# A Four-Stranded Binder on an SsgA-Family Regulator

## The surface being covered

The binder lies across a largely greasy face of its target, where an exposed strand edge runs beside a helix near the end of the chain. Charged residues fringe this face, and a flexible, glycine-containing loop borders it. The target is an SsgA-family sporulation and cell division regulator from *Streptomyces olivoreticuli*. The binder is a 74-residue minibinder with one long helix followed by four strands. All structures and binding effects described here come from computer prediction, not from laboratory measurement.

Target sequence: MTDAAVEMGLRARLVTDTGHGFPVDLRLQYRRIAPYEVGVEVLRSGETYCRAFFARELLTYGISQDVGKSIVRVRPGTGANETRLRMAGGFAREGDTPLAPVVETHSLIRFLGHTYRLVPPGTEGMNFDEELADLLTSR

Starting binder sequence: HFPYLDYLLRVAERLKRRLRREGIHIEFEADAFYDEDGNEIVEATFYVRDPDGETYTVWLYMENGRMVSALILR

Three regions of the target matter most. The strand edge runs from R51 to A55, and the backbone of binder strand 4 hydrogen-bonds to it through V68, A70 and I72. The target's helical segment from F128 to T137 offers F128, L132, L135 and L136 to the binder's helix and middle strands, with D129 and E130 as acidic neighbors. The loop around F91 meets binder strand 3. Each design below changes the parent sequence, meaning the best sequence so far.

## The chain end and strand 4

If the binder takes on R74F, its engagement with the target will likely be enhanced. Position 74 is the last residue of the binder, in a loop, where the arginine makes only marginal contact with the target's R139. The phenylalanine reaches T48, C50 and R139. A likely reason is that the swap removes a positive charge beside the target's own arginine and adds greasy surface. R74F joins the parent sequence.

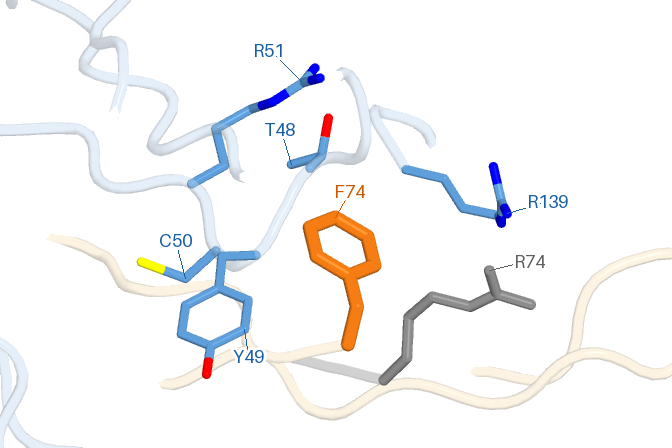
R74F, with the old side chain in gray, the new one in orange, and target residues including T48, C50 and R139 in blue. Dashes in these pictures mark polar contacts in a single prediction; the text follows the consensus of the predictions, so the two can differ.

Binding with M67F/I72V is predicted to improve. Both residues sit in strand 4. M67 touches only E37 of the target, while F67 also covers F53, F54, A55 and L135. V72 keeps its backbone hydrogen bond to R51 and trades contact with L135 for contact with F53. The broad aromatic ring plausibly suits the greasy patch around position 67, but the mutations arrive together, so the gain belongs to the pair. Both are carried forward.

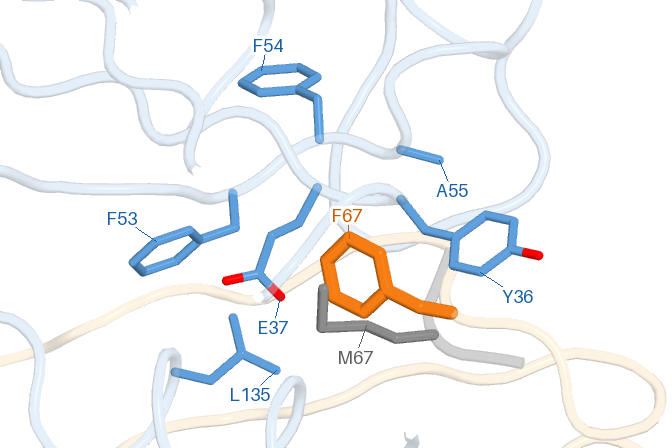
M67F beside target residues E37, F53, F54, A55 and L135.

Variant Y7L/V72W, modelled against the target: a large loss in predicted affinity. L7, on the helix, still rests against F128 as the tyrosine does. W72 loses the backbone hydrogen bond to R51 and shifts toward F53, S138 and R139. The tryptophan may be too bulky to let the strand edge pair normally, though the design doesn't separate the two mutations. The parent sequence stands.

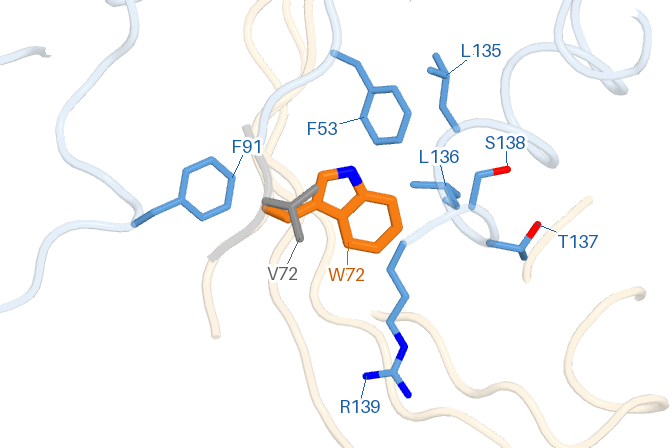
V72W near target residues F53, S138 and R139.

As a result of F67L, affinity toward the target is predicted to be lost, and by a wide margin. This mutation stands alone. The phenylalanine spans E37, F53, F54, A55 and L135; the leucine keeps only E37 and L135. Binder residue R66 gains a salt bridge with E57, which evidently doesn't compensate in the model. Leucine is greasy too, so the inference is that the size of the aromatic ring matters here. F67 stays.

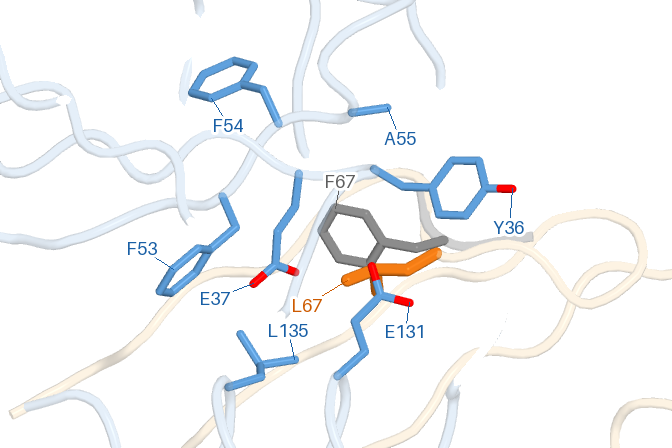
F67L among target residues E37, F53, F54, A55 and L135.

## The helix rim and the center of strand 4

If the binder takes on R18K, its engagement with the target will likely be impaired. R18 sits on the helix and forms a salt bridge with the target's E130. K18 carries the same positive charge, yet the model shows it making no lasting contact. Arginine's wider charged group can form more hydrogen bonds at once than lysine's single amine, which may be why it holds the acidic partner better. The parent sequence keeps R18.

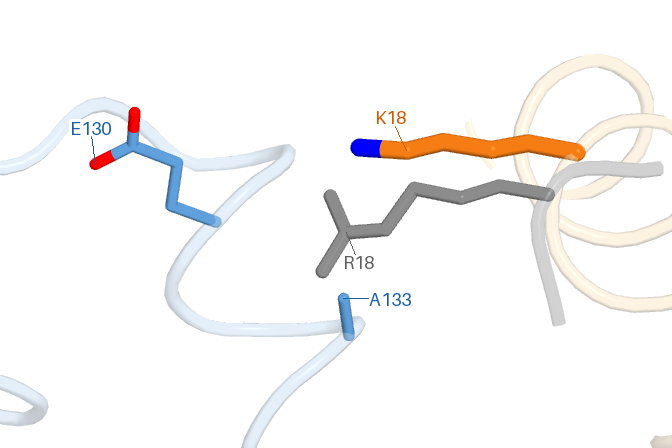
R18K next to target residues E130 and A133.

Binding with A70L is predicted to worsen greatly. A70 lies in the middle of strand 4, with its backbone bonded to F53 and its small side chain against the same residue. L70 keeps the backbone bond, but its side chain moves to L135. Nearby, F67 loses A55, and V72 loses both R51 and F53. The added bulk probably disturbs the close fit of the strand, even though W59 and E43 pick up contacts at the distant loop. The mutation is dropped.

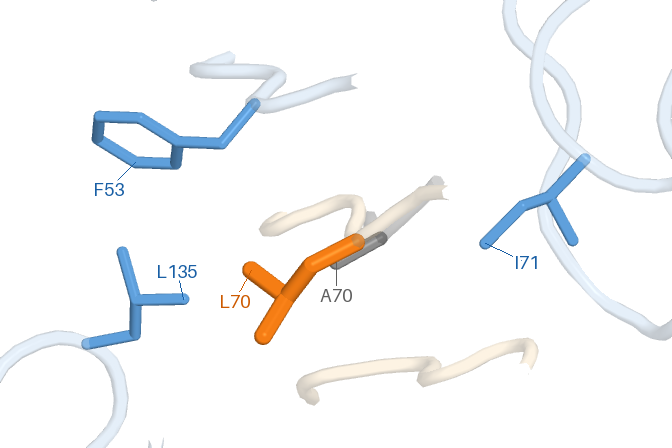
A70L with target residues F53, I71 and L135.

## The middle strands and the face of the helix

Variant L60F, modelled against the target: no real change in predicted affinity. L60, in strand 3, sits at the margin of L132 and L135. F60 makes firmer contact with both and adds F128. Meanwhile, Y61 loses K69 and S70, and L71 loses A52. The larger ring's gains may simply be offset by these losses. With no advantage predicted, the parent sequence is unchanged.

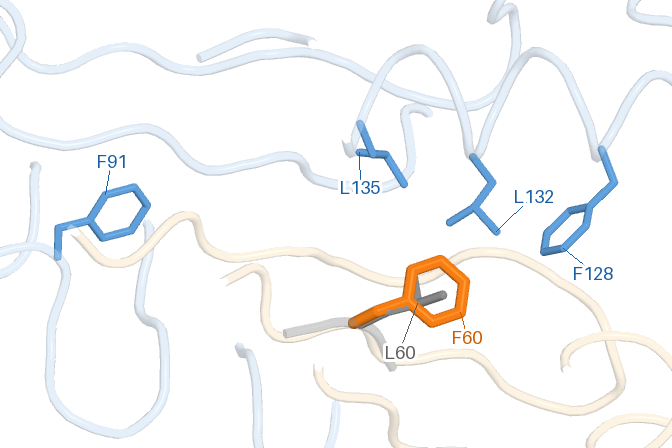
L60F facing target residues F128, L132 and L135.

As a result of V48A/V58M, affinity toward the target is predicted to be lost, again by a wide margin. V48, in strand 2, only grazes L136, and A48 falls short of the target altogether. M58, in strand 3, keeps L136 and adds L135. Elsewhere, I26 loses L136 and V72 loses R51. Trimming greasy bulk at 48 could contribute, but neither mutation can be blamed separately. Neither is kept.

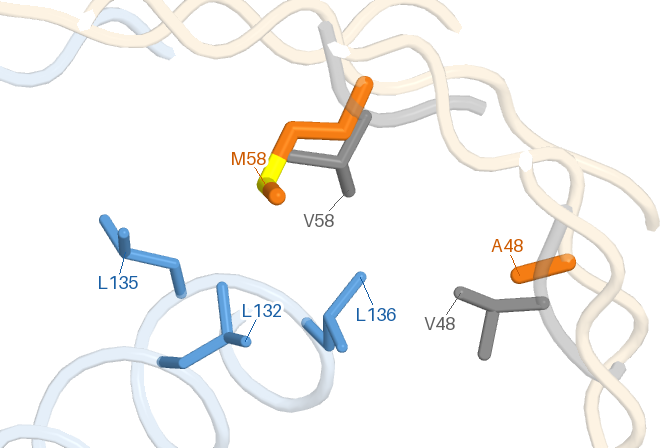
V48A and V58M near target residues L132, L135 and L136.

If the binder takes on L15K/F46M, its engagement with the target will likely be severely impaired. L15 points from the helix toward L132 and A133; K15 turns to D129 instead. M46, in strand 2, retains the phenylalanine's contacts with L132 and L136. The salt bridge between R18 and E130 also disappears. Placing a charge where a greasy side chain was buried is a plausible cost, but F46M is present too, so the loss remains shared. The parent sequence stands.

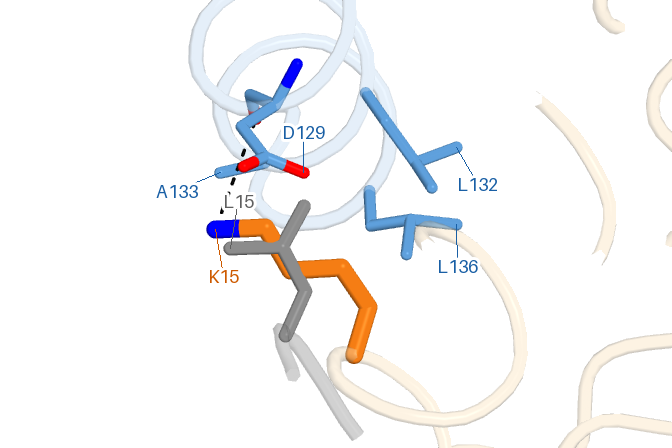
L15K beside target residues D129, L132 and A133.

## Strand 4 and its neighbors

Binding with L19W/F67V is predicted to worsen greatly. L19, on the helix, touches T137 in the parent sequence, and F67 covers its wide patch on the strand edge and L135. For this design the model doesn't settle on a trustworthy arrangement, so there are no new contacts to interpret. Valine is much smaller than phenylalanine, which fits the earlier loss with leucine, but L19W may contribute as well. Both mutations are set aside.

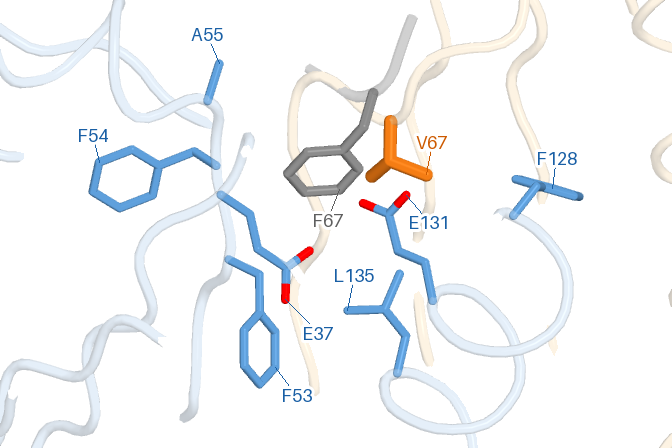
F67V in the region of target residues E37, F53, F54, A55 and L135.

Variant Y56S/F67L, modelled against the target: a large loss in predicted affinity. The side chain of Y56, in strand 3, hydrogen-bonds to the backbone of L136, whereas S56 is left without a lasting target contact. L67 retains only L135. Because F67L alone is already predicted to be very costly, this design can't show how much Y56S adds. The shorter serine probably can't reach as far. The parent sequence keeps Y56 and F67.

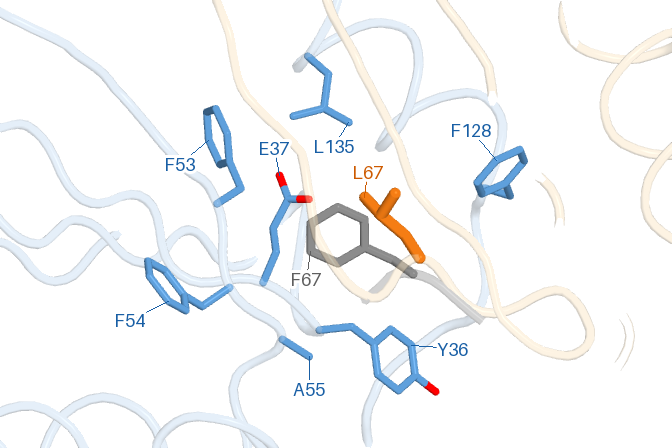
F67L near target residues E37, F53, F54, A55 and L135.

As a result of V58I, affinity toward the target is predicted to be neither gained nor lost to any clear degree. V58 rests against L136; I58 holds that contact and adds L135. A70 also gains L135, while F67 loses it. Isoleucine is only slightly larger and just as greasy, so it is reasonable that the site accepts it. The parent sequence retains valine.

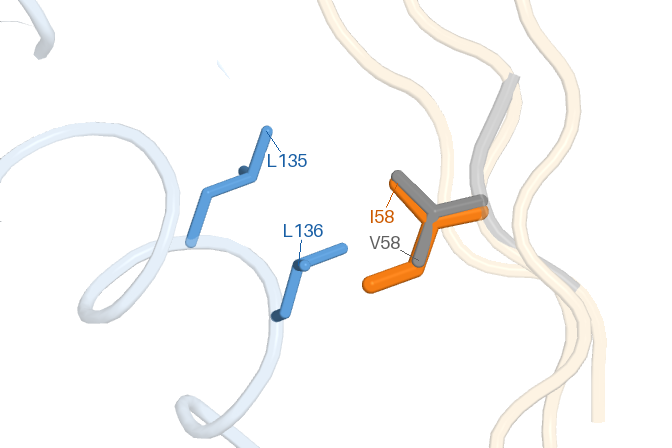
V58I against target residues L135 and L136.

If the binder takes on A70V, its engagement with the target will likely be severely impaired. This returns to the center of strand 4, where the alanine pairs with F53 through its backbone and touches it with its side chain. The model gives no reliable placement for the valine version, so the contacts can't explain the result. Added size is again a reasonable suspect, since valine is bulkier than alanine. A70 remains.

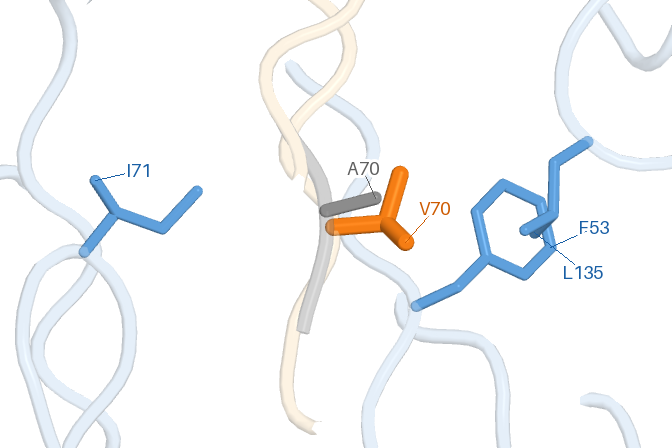
A70V around target residues F53, I71 and L135.

Binding with A70M is predicted to worsen greatly. M70 preserves both the backbone hydrogen bond and the contact with F53, and it even adds L135. The costs appear next door, where F67 loses A55 and V72 loses F53. The longer side chain may gain its own contact by unsettling its neighbors, a reminder that more contact at one residue doesn't guarantee a better interface. The mutation is not carried forward.

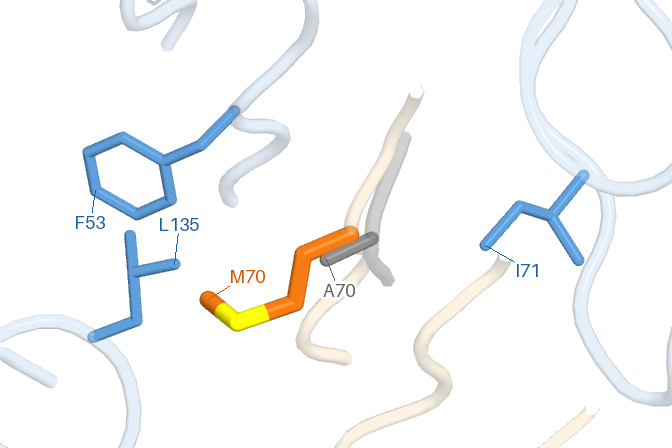
A70M with target residues F53, I71 and L135.

Variant F67H, modelled against the target: a large loss in predicted affinity. The histidine keeps none of the phenylalanine's lasting contacts with E37, F53, F54, A55 and L135. W59 and E43 gain contacts around the loop at F91, without rescuing the prediction. Histidine is aromatic but polar, so a ring alone seems insufficient; the greasy character of phenylalanine probably matters as well. F67 stays in the parent sequence.

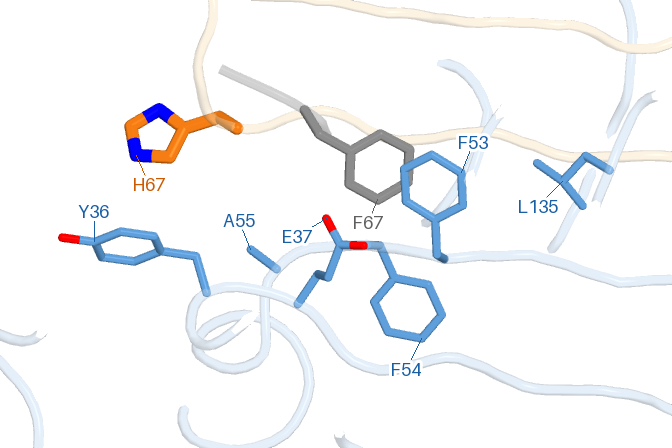
F67H facing target residues E37, F53, F54, A55 and L135.

As a result of I26M/V72T, affinity toward the target is predicted to be lost by a wide margin. M26, in strand 1, still touches L136. T72 keeps the backbone hydrogen bond to R51, but its side chain gives up R51 and F53. Threonine is close to valine in size but more polar, which may suit this greasy contact less well. I26M changes at the same time, so the cause isn't isolated. Neither mutation is kept.

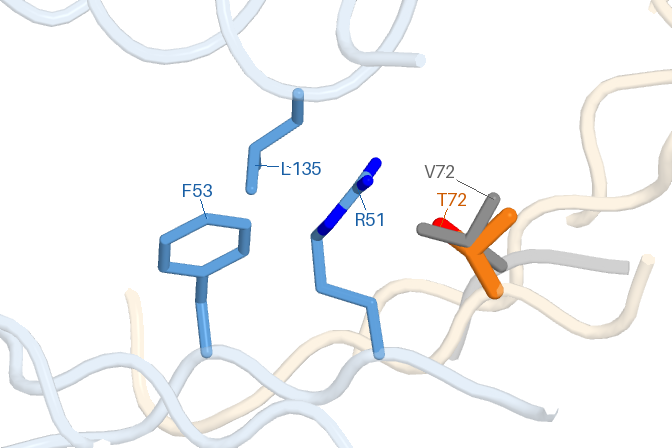
V72T near target residues R51, F53 and L135.

## The helix and the loop-facing strand

If the binder takes on V11L, its engagement with the target will likely be impaired. V11, on the helix, touches F128 and D129. L11 holds both and reaches L132, but neighboring L8 loses F128. The extra bulk may crowd that neighbor, so a gain at one position is paid for at another. The parent sequence keeps V11.

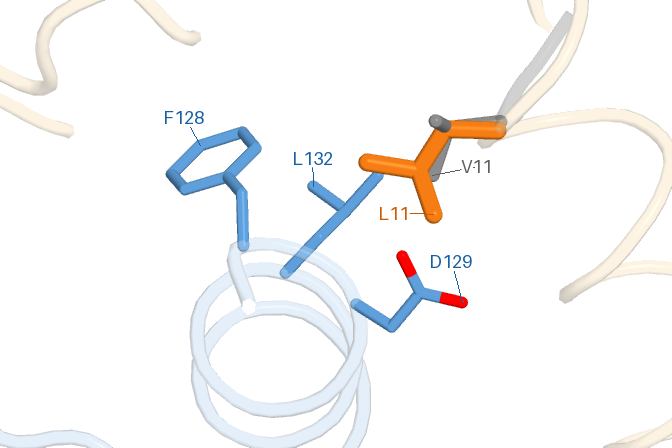
V11L among target residues F128, D129 and L132.

Binding with W59Y is predicted to improve. W59, in strand 3, rests against F91 in the target's loop. Y59 keeps F91 and adds G90, while E43 and Y61 also come into contact with F91. Y61 gives up K69 in exchange. The smaller aromatic side chain may leave its neighbors more room around F91. W59Y enters the parent sequence.

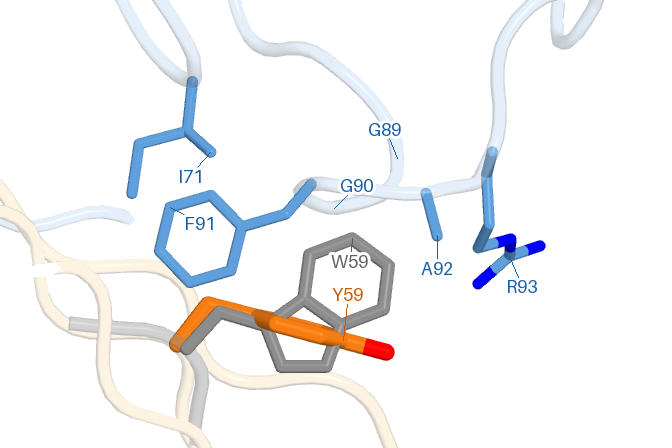
W59Y at the target's loop, with G89, G90 and F91 among the residues drawn.

The best design overall therefore combines R74F, M67F, I72V and W59Y. It is predicted to bind far better than the starting sequence, and the model is confident of its interface.

Final binder sequence: HFPYLDYLLRVAERLKRRLRREGIHIEFEADAFYDEDGNEIVEATFYVRDPDGETYTVYLYMENGRFVSALVLF

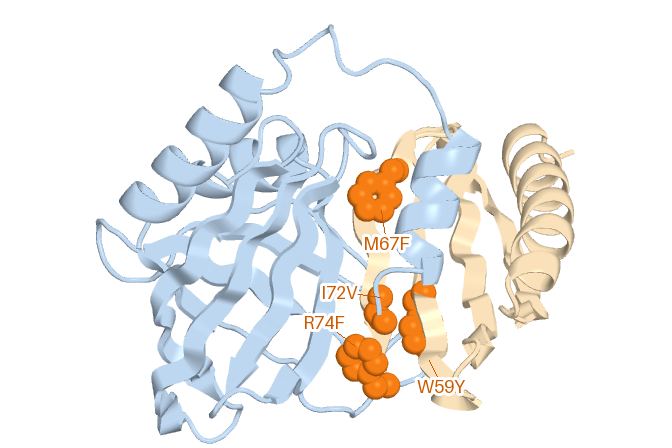
The whole final complex, with the target in pale blue, the binder in pale orange, and the side chains that differ from the start as orange spheres.

## What this target wants from a binder

The predictions favor a strand 4 that lies close along the target's R51 to A55 edge. Position 67 wants a large, greasy aromatic: leucine and histidine each fail alone, while valine fails only in a pair. Position 70 wants alanine, since leucine, valine and methionine are all predicted to be much worse. Valine serves well at 72; tryptophan and threonine appear only in losing pairs, so the case against them is weaker. At the chain end, phenylalanine is favored over arginine beside R139.

On the helix, R18 is favored over lysine opposite E130, and V11 over leucine near F128. L15 faces a greasy patch where a charge looks risky, though that evidence comes from a pair. In strand 3, tyrosine is favored over tryptophan at 59, against F91. Positions 58 and 60 are more forgiving, accepting isoleucine and phenylalanine respectively with little predicted change.

The separate roles of Y7, L19, I26, F46, V48 and Y56 remain unresolved, because each changes only alongside another mutation. The broader caution is to avoid adding bulk on strand 4 merely to gain a contact: at position 70, the predictions penalize it even when the new side chain touches more of the target.